Student: The target is the DUF4258 domain-containing protein from Chloroflexota, possibly one domain of it.
Target sequence: MTWEEIKLQVSNEAKQLLEERHILEDEVRQVIHHAETEGEKLYLPDENRYLAKLGIGKATFYVEYSIEDGNYIVRSAYAHKAEIKG
Starting nanobody sequence: QVQLQESGGGLVQAGGSLRLSCAASGSISSLAAWTWYRQAPGKQREWVATMFSFGSTYYASSVEGRFTLSRDNAKNTVYLQMNSLKPEDTAVYYCNLATAPGEYWGQGTQVTVSS

The predicted pose of the binder on its target:
Amino acid sequence: MTWEEIKLQVSNEAKQLLEERHILEDEVRQVIHHAETEGEKLYLPDENRYLAKLGIGKATFYVEYSIEDGNYIVRSAYAHKAEIKG
Amino acid sequence: QVQLQESGGGLVQAGGSLRLSCAASGSISSLAAWTWYRQAPGKQREWVATMFSFGSTYYASSVEGRFTLSRDNAKNTVYLQMNSLKPEDTAVYYCNLATAPGEYWGQGTQVTVSS
Repeated sequence: MTWEEIKLQVSNEAKQLLEERHILEDEVRQVIHHAETEGEKLYLPDENRYLAKLGIGKATFYVEYSIEDGNYIVRSAYAHKAEIKG
Repeated sequence: QVQLQESGGGLVQAGGSLRLSCAASGSISSLAAWTWYRQAPGKQREWVATMFSFGSTYYASSVEGRFTLSRDNAKNTVYLQMNSLKPEDTAVYYCNLATAPGEYWGQGTQVTVSS
């Protein structure tokens, strides 16, 4: 499965949030794909909700999502500059 | 500029508890993510827990139910309460603060769990 094959469900509220934060749905797909293929994700206890992250370019993207029937429901996303200072 | 200082590490018997602290100096933006990572010798760094400023707290499956992340906003400090510790929890624990301008890392605090 490639990241392009990730099926997103994005509510109107989530779409607005992505636009306000300048986050592309393709970036969200890449983040979720990384989490699902590498197993690198965190869990919200007793909830169908996950947190994934991935560095793309100069930013680290965080995606909160749920999984239902092979679809990935986007709950929220954030981006932070990923530069590390020594 | 933000500087992070971890504390609370040490040697503990299996089944015991420790509380790690991460104190931030300087100004923190309202939208931030606090994360604990850990790294054992010869292993890749592991993502343990993340708390958003006004959001939920997420945990790795390996620590779920045993570790609790909390925050004291008055002290600009987050805590990782580690219960039911196991030898495989032995690692250097690093605090990370991610903000819009960038990420900040602490120096790390050693946790050693003996059998």

Tutor: Every structure and every outcome we discuss is a model's prediction; none of it has been measured in an experiment.

Student: Trial 1 makes two mutations, Y58R and Y59F. What do the old residues do?

Tutor: Both sit in the nanobody's CDR2, counting residues straight along the chain. The binder's Tyr58 lies against the target's Leu42, Tyr43, Leu44, Arg49, Tyr50 and Leu51, and hydrogen-bonds to Glu64. The binder's Tyr59 pairs backbone to backbone with the target's Tyr43 and rests on Pro45. The double mutant ranks far worse, so the starting design remains the working design. The model finds no reliable placement for it, so there are no new contacts to read. Possibly Arg58 is a poor substitute for a broad aromatic ring, but the pair can't be separated.

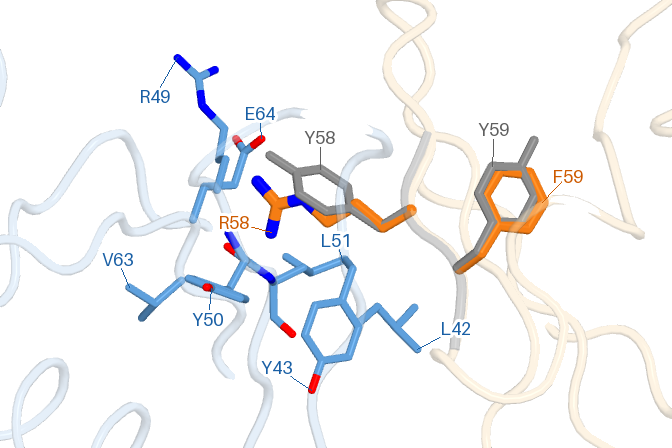
Close-up of Y58R and Y59F laid onto the earlier design's pose, with the old side chains gray, the new ones orange and target residues, including Leu42, Tyr43 and Glu64, blue. In every panel, a dashed line is a polar contact in that particular model; the text counts only contacts that most of the models share.

Student: Trial 2 keeps Y58R but pairs it with S56G. What does Ser56 touch?

Tutor: Ser56, also in CDR2, touches the target's Leu44; Tyr58 has the contacts already described. This pair is computed to be strongly unfavorable, and the working design stands. Arg58 does form a salt bridge with the target's Glu64 and a hydrogen bond to Tyr78, while Gly56 has no lasting contact. The binder also sits differently on the target. The likely lesson is that one good charge pairing doesn't make up for the lost aromatic surface.

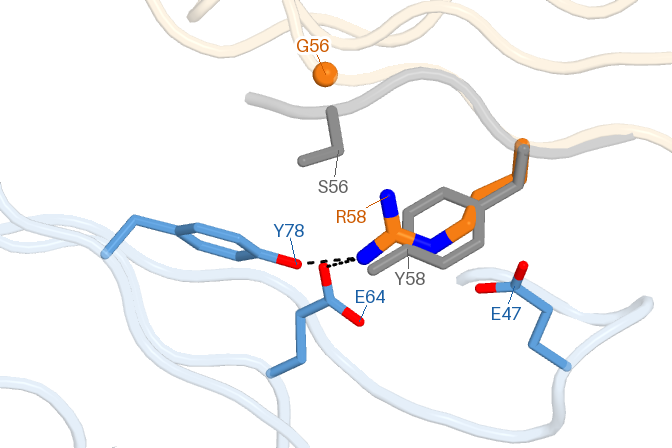
Close-up of Y58R and S56G, the old binder laid onto the new pose, with the target's Glu47, Glu64 and Tyr78.

Student: Trial 3 tries Y58W, together with A98L in CDR3.

Tutor: Ala98 of the binder sits on the target's His80. By the score, the double mutant is about level with the working design, which is therefore kept. Trp58 covers the same target residues as Tyr58 but without the hydrogen bond to Glu64. Leu98 reaches Tyr62 as well as His80, while the binder's Leu31, Thr50 and Phe52 each lose a contact. A large aromatic ring at 58 seems to be tolerated even without that hydrogen bond.

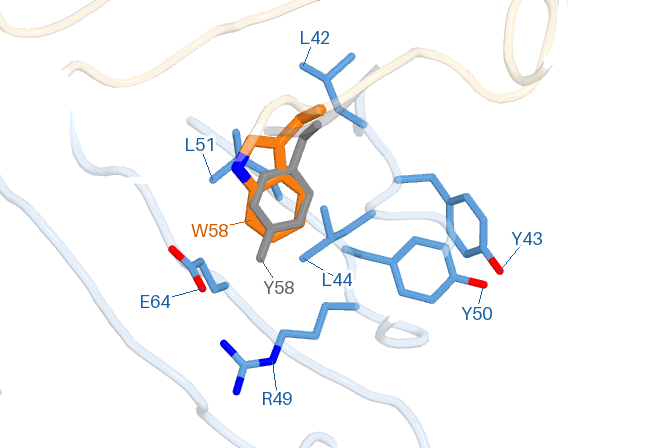
Close-up of Y58W, with the target's Leu42, Tyr43, Leu44, Arg49, Tyr50, Leu51 and Glu64.

Student: Trial 4 shrinks two CDR2 side chains: F52A and Y58L. What does Phe52 contribute?

Tutor: The binder's Phe52 lies on the target's Leu51, Tyr62 and Tyr78, beside the area Tyr58 covers. The pair is far inferior by the score, and the working design doesn't change. No dependable pose emerges. Both mutations remove aromatic bulk from a largely hydrophobic patch, which may be the reason, though neither can be blamed alone.

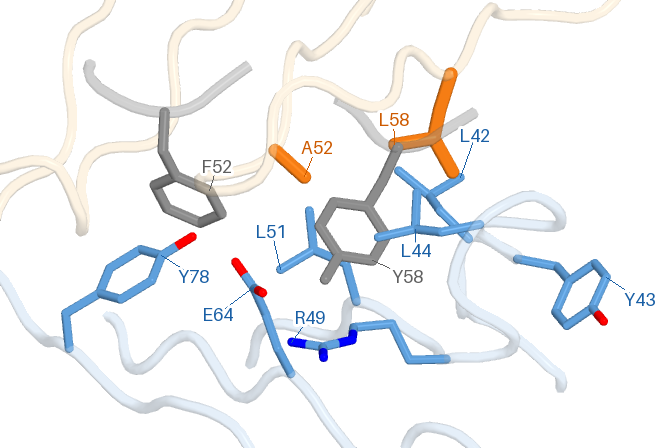
Close-up of Y58L and F52A, with target residues including Leu42, Leu51, Glu64 and Tyr78.

Student: Trial 5 combines Y59G with T99P. Thr99 is in CDR3, isn't it?

Tutor: Yes, and its backbone hydrogen-bonds to the target's His80. Tyr59 still has its backbone pairing with Tyr43 and its contact with Pro45. The double mutant ranks far worse and is dropped. Gly59 keeps the backbone pairing but, with no side chain, leaves Pro45 uncovered; Pro99 only grazes His80. Losing both anchors could explain the drop, but the shares are unknown.

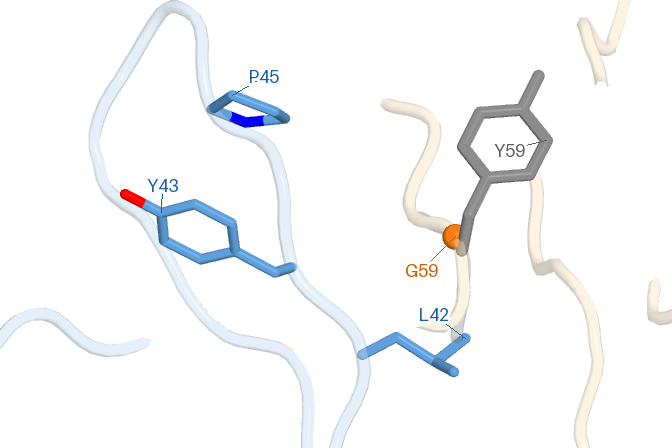
Close-up of Y59G, with the target's Leu42, Tyr43 and Pro45.

Student: Trial 6 is a single mutation, F52M. Phe52 still touches Leu51, Tyr62 and Tyr78 there?

Tutor: It does. The change is computed to be favorable, so F52M is carried forward in the new working design. Met52 rests on the target's Leu51, Glu64 and Tyr78. Around it, the binder's Ala33 meets Tyr62, Leu31 gains a backbone hydrogen bond to Tyr78, and Tyr37 hydrogen-bonds to Lys53. Perhaps a slimmer side chain that is still hydrophobic suits this patch better.

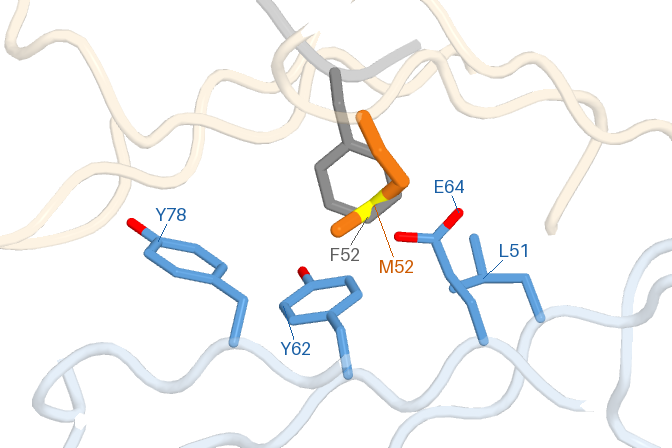
Close-up of F52M, with the target's Leu51, Tyr62, Glu64 and Tyr78.

Student: Trial 7 puts Phe back with M52F and adds Y58N.

Tutor: The residues being replaced are Met52, on Leu51, Glu64 and Tyr78, and Tyr58 with its wide contact area and hydrogen bond to Glu64. The result is far inferior by the score, and the working design keeps Met52 and Tyr58. Again the model gives no trustworthy pose. Asn is small and polar, so it probably can't cover the hydrophobic surface that Tyr58 does.

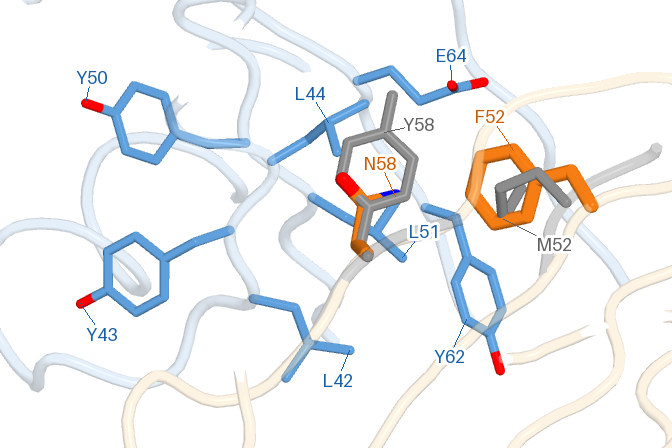
Close-up of Y58N and M52F laid onto the earlier design's pose, with target residues including Leu42, Tyr50, Leu51 and Glu64.

Student: Trial 8 tests Y58H alongside A33I in CDR1.

Tutor: Ala33 of the binder touches the target's Tyr62, and Tyr58 is as before. The pair ranks far worse, leaving the working design in place. With no reliable pose, the contacts don't explain why. His has a smaller ring than Tyr and may cover too little, but the bulkier Ile33 could equally be at fault.

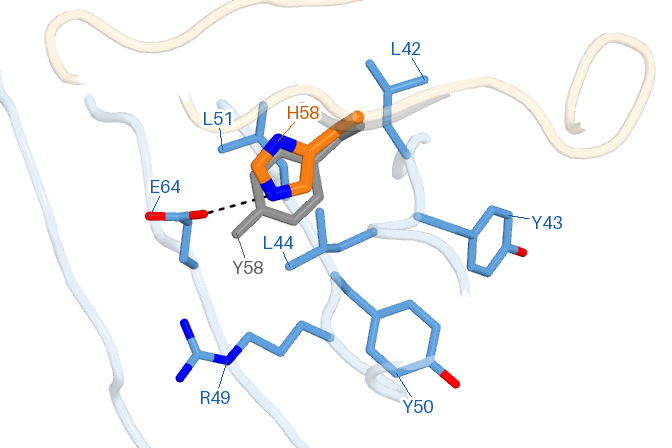
Close-up of Y58H, with the target's Leu42, Tyr43, Leu44, Arg49, Tyr50, Leu51 and Glu64.

Student: Trial 9 introduces two arginines, S56R and E103R. What are they replacing?

Tutor: Ser56 now has only a slight contact with the target's Glu64, and Glu103 in CDR3 sits on His80. The change is computed to be roughly neutral, so it isn't adopted. Arg56 forms a salt bridge with Glu64 but also lies close to the like-charged Arg49. Arg103 moves to Glu83. Meanwhile, Leu31 and Tyr37 of the binder lose hydrogen bonds to the target, which may offset the gains.

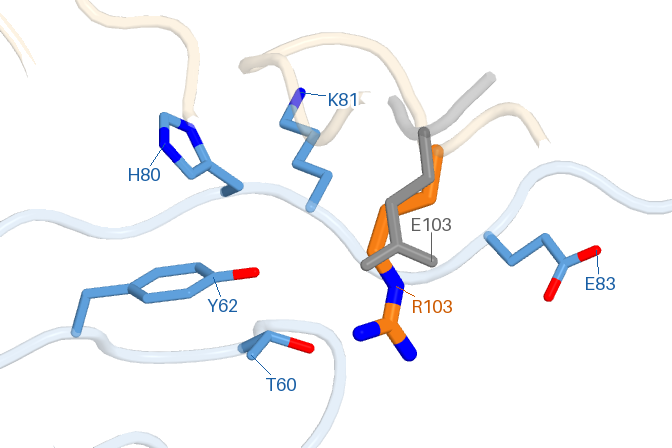
Close-up of E103R, with the target's Thr60, Tyr62, His80, Lys81 and Glu83.

Student: Trial 10 has M52F again, this time with A100G in CDR3.

Tutor: Met52 has its usual contacts, and the backbone of Ala100 hydrogen-bonds to the target's Tyr78. The double mutant is inferior by the score, though not drastically, and the working design stays. Phe52 touches Leu51, Tyr62, Glu64 and Tyr78, while Gly100 only brushes His80 and Lys81. The binder's Ala33 and Ala98 lose their contacts with Tyr62, perhaps because the larger Phe displaces them. That agrees with trial 6, though A100G may contribute.

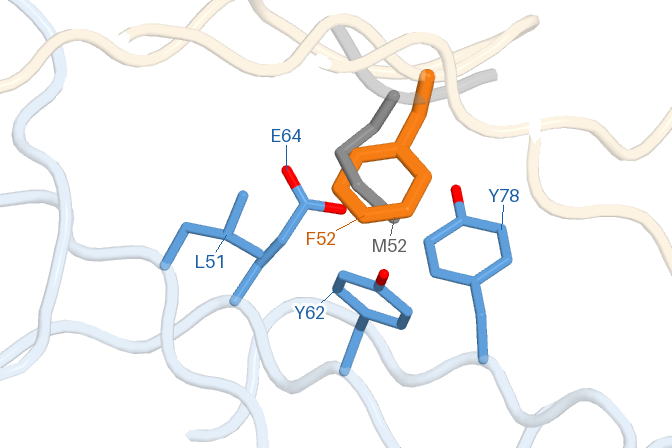
Close-up of M52F, with the target's Leu51, Tyr62, Glu64 and Tyr78.

Student: Trial 11 brings S56R back, now with T57I next to it.

Tutor: Beforehand, Ser56 has its slight contact with Glu64, and Thr57 has one with Leu44. This pair ranks better, and both mutations are carried forward. Arg56 again bridges to the target's Glu64 despite its proximity to Arg49, and Ile57 lightly meets Tyr43, Leu44 and Pro45. A positive charge facing Glu64 and a more hydrophobic neighbor are both plausible causes, but the trial doesn't separate them.

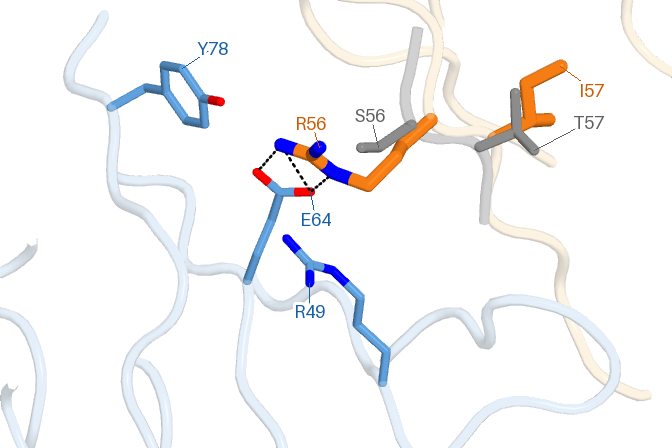
Close-up of S56R and T57I, with the target's Arg49, Glu64 and Tyr78.

Student: Trial 12 is Y59P alone. Does Tyr59 still pair with Tyr43?

Tutor: Yes, backbone to backbone, and it still covers Pro45. Y59P is computed to be highly unfavorable, so Tyr59 stays. Pro59 merely grazes the target's Leu42 and Tyr43, and the pairing is gone, even though Arg56 picks up another salt bridge, to Glu47. Proline has no backbone N–H, which probably makes it a bad fit here. With no partner mutation, the fall belongs to Y59P.

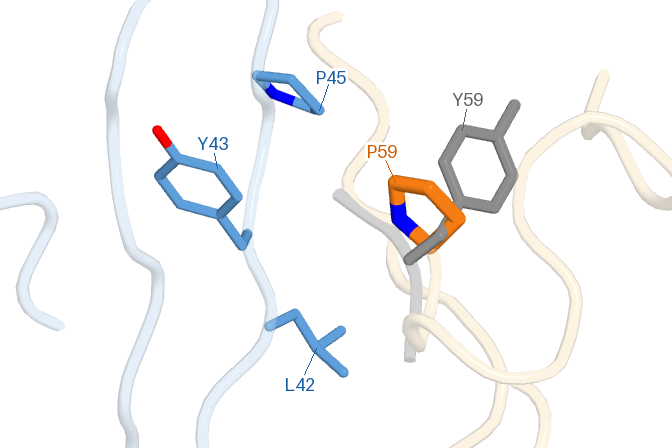
Close-up of Y59P, with the target's Leu42, Tyr43 and Pro45.

Student: Trial 13 changes the same stretch with I57F and Y59I.

Tutor: Ile57 makes light contact with Tyr43, Leu44 and Pro45, and Tyr59 has its pairing and its place on Pro45. The score barely moves, and the working design is retained. Ile59 keeps the backbone pairing and touches Tyr43 and Pro45; Phe57 also reaches Pro45. It seems that a hydrophobic side chain can stand in for Tyr59 if the backbone pairing survives.

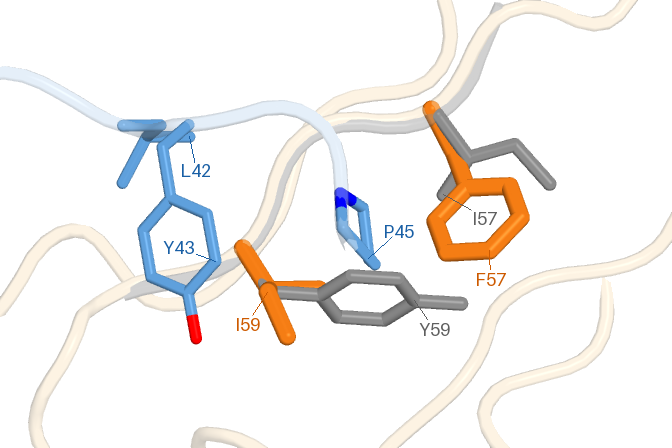
Close-up of Y59I and I57F, with the target's Leu42, Tyr43 and Pro45.

Student: Trial 14 places two acids in CDR3, T99D and P101D.

Tutor: Thr99 has its backbone hydrogen bond to the target's His80, and Pro101 lies loosely near Lys81 and Ile84. The double mutant is superior by the score, and both aspartates are carried forward. Asp99 comes near His80 and Lys81, and Asp101 near Lys81 and Lys85, all lightly. Negative charge beside those lysines is a reasonable explanation, without showing which Asp matters more.

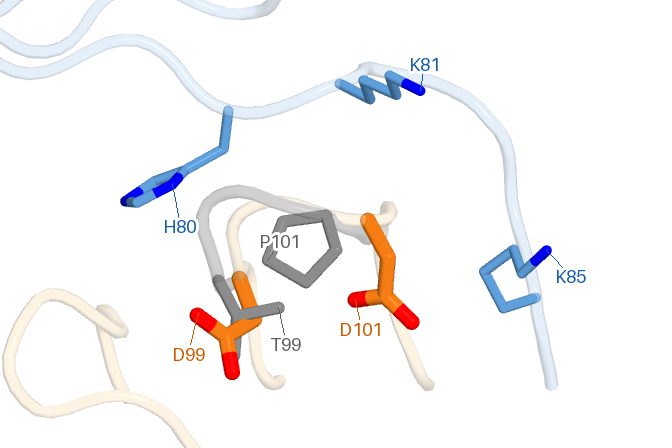
Close-up of T99D and P101D, with the target's His80, Lys81 and Lys85.

Student: Trial 15 changes that loop again: D101G and G102N.

Tutor: Asp101 is near Lys81 and Lys85, and Gly102 lightly touches Lys81, Glu83 and Lys85. The pair ranks far worse and is rejected. Gly101 does pair its backbone with Lys81, but Asn102 only skims His80, and Leu31 loses its backbone hydrogen bond to His80. Losing the negative charge near the lysines may hurt, though G102N could matter too.

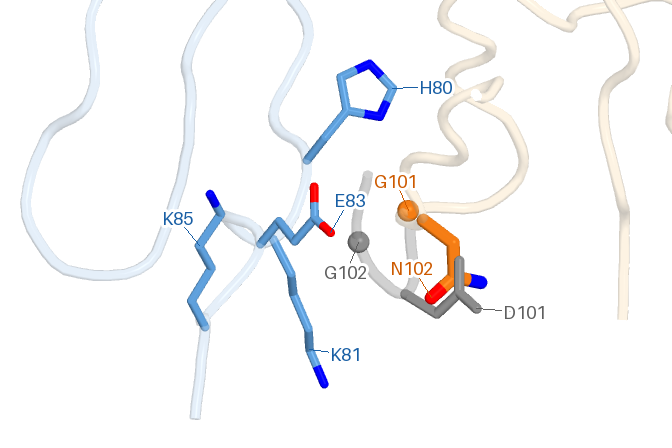
Close-up of G102N and D101G, with the target's His80, Lys81, Glu83 and Lys85.

Student: Trial 16 pairs L31S in CDR1 with D99L.

Tutor: Leu31's backbone hydrogen-bonds to the target's His80, and Asp99 sits lightly by His80 and Lys81. The outcome is about even, so the working design is unchanged. Ser31 has no steady contact, and Leu99 just touches His80. These positions may tolerate change because their side chains contribute little.

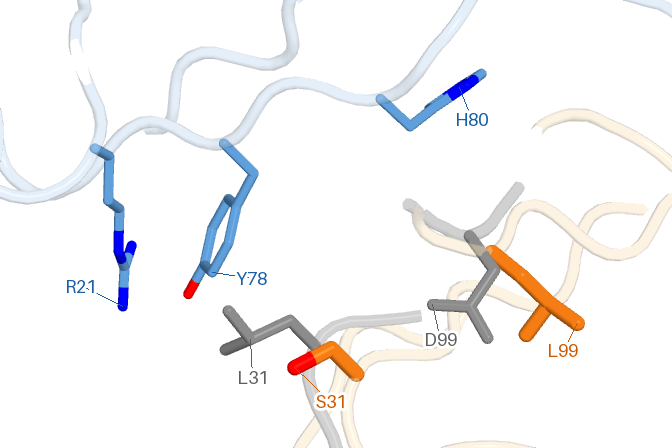
Close-up of L31S and D99L, with the target's Arg21, Tyr78 and His80.

Student: Trial 17 mutates both CDR2 tyrosines, with Y58I and Y59N.

Tutor: Tyr58 now hydrogen-bonds to both Arg49 and Glu64 besides its broad contacts, and Tyr59 keeps its pairing and Pro45. The double mutant is computed to be far less favorable, and the working design holds. No clear pose results. Ile58 lacks an aromatic ring and Asn59 is polar, so either could be responsible.

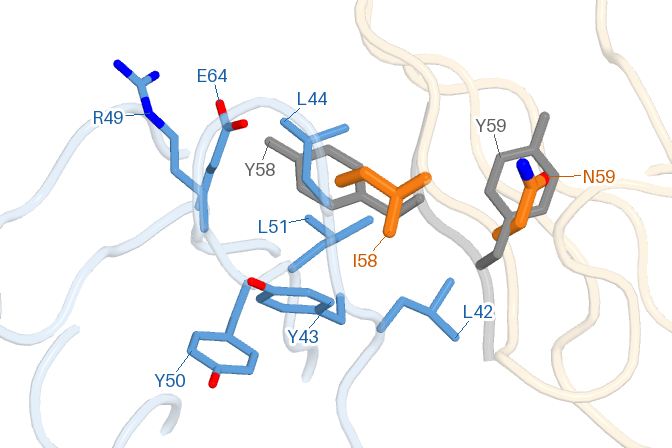
Close-up of Y58I and Y59N, with target residues including Leu42, Tyr43, Arg49 and Glu64.

Student: Which design is best overall, then?

Tutor: The one from trial 14, carrying F52M, S56R, T57I, T99D and P101D. It ranks far better than the start.
Final sequence: QVQLQESGGGLVQAGGSLRLSCAASGSISSLAAWTWYRQAPGKQREWVATMMSFGRIYYASSVEGRFTLSRDNAKNTVYLQMNSLKPEDTAVYYCNLADADGEYWGQGTQVTVSS

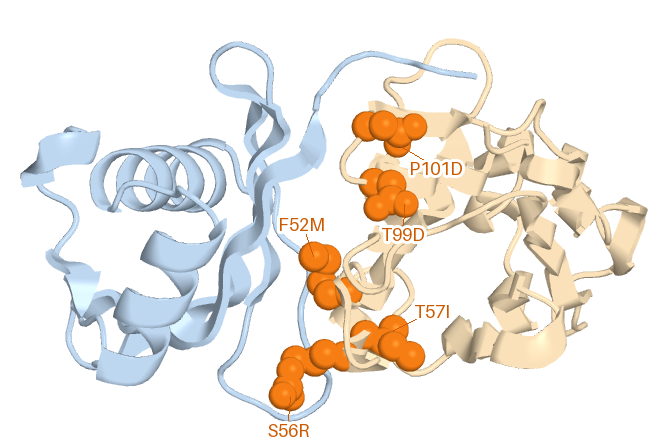
The whole final complex, with the target pale blue, the binder pale orange and the side chains that differ from the start shown as orange spheres.

Student: So what does this target want from a binder?

Tutor: The predictions favor a large aromatic at 58, over the target's Leu42 to Leu51 stretch: Tyr, or perhaps Trp. Arg, Leu, Asn, His and Ile all fare badly there, though always alongside another mutation. Position 59 needs its backbone pairing with Tyr43 and, it seems, a hydrophobic side chain by Pro45; avoid Pro, and be wary of Gly and Asn. At 52, Met is preferred to Phe on the patch around Leu51 and Tyr78. Arg56 can pair with Glu64, and did well beside Ile57. In CDR3, acids at 99 and 101 suit the surroundings of Lys81 and Lys85 as a pair, though Asp99 looks replaceable. Framework Trp47 also covers Leu42 to Lys53, but no trial tests it.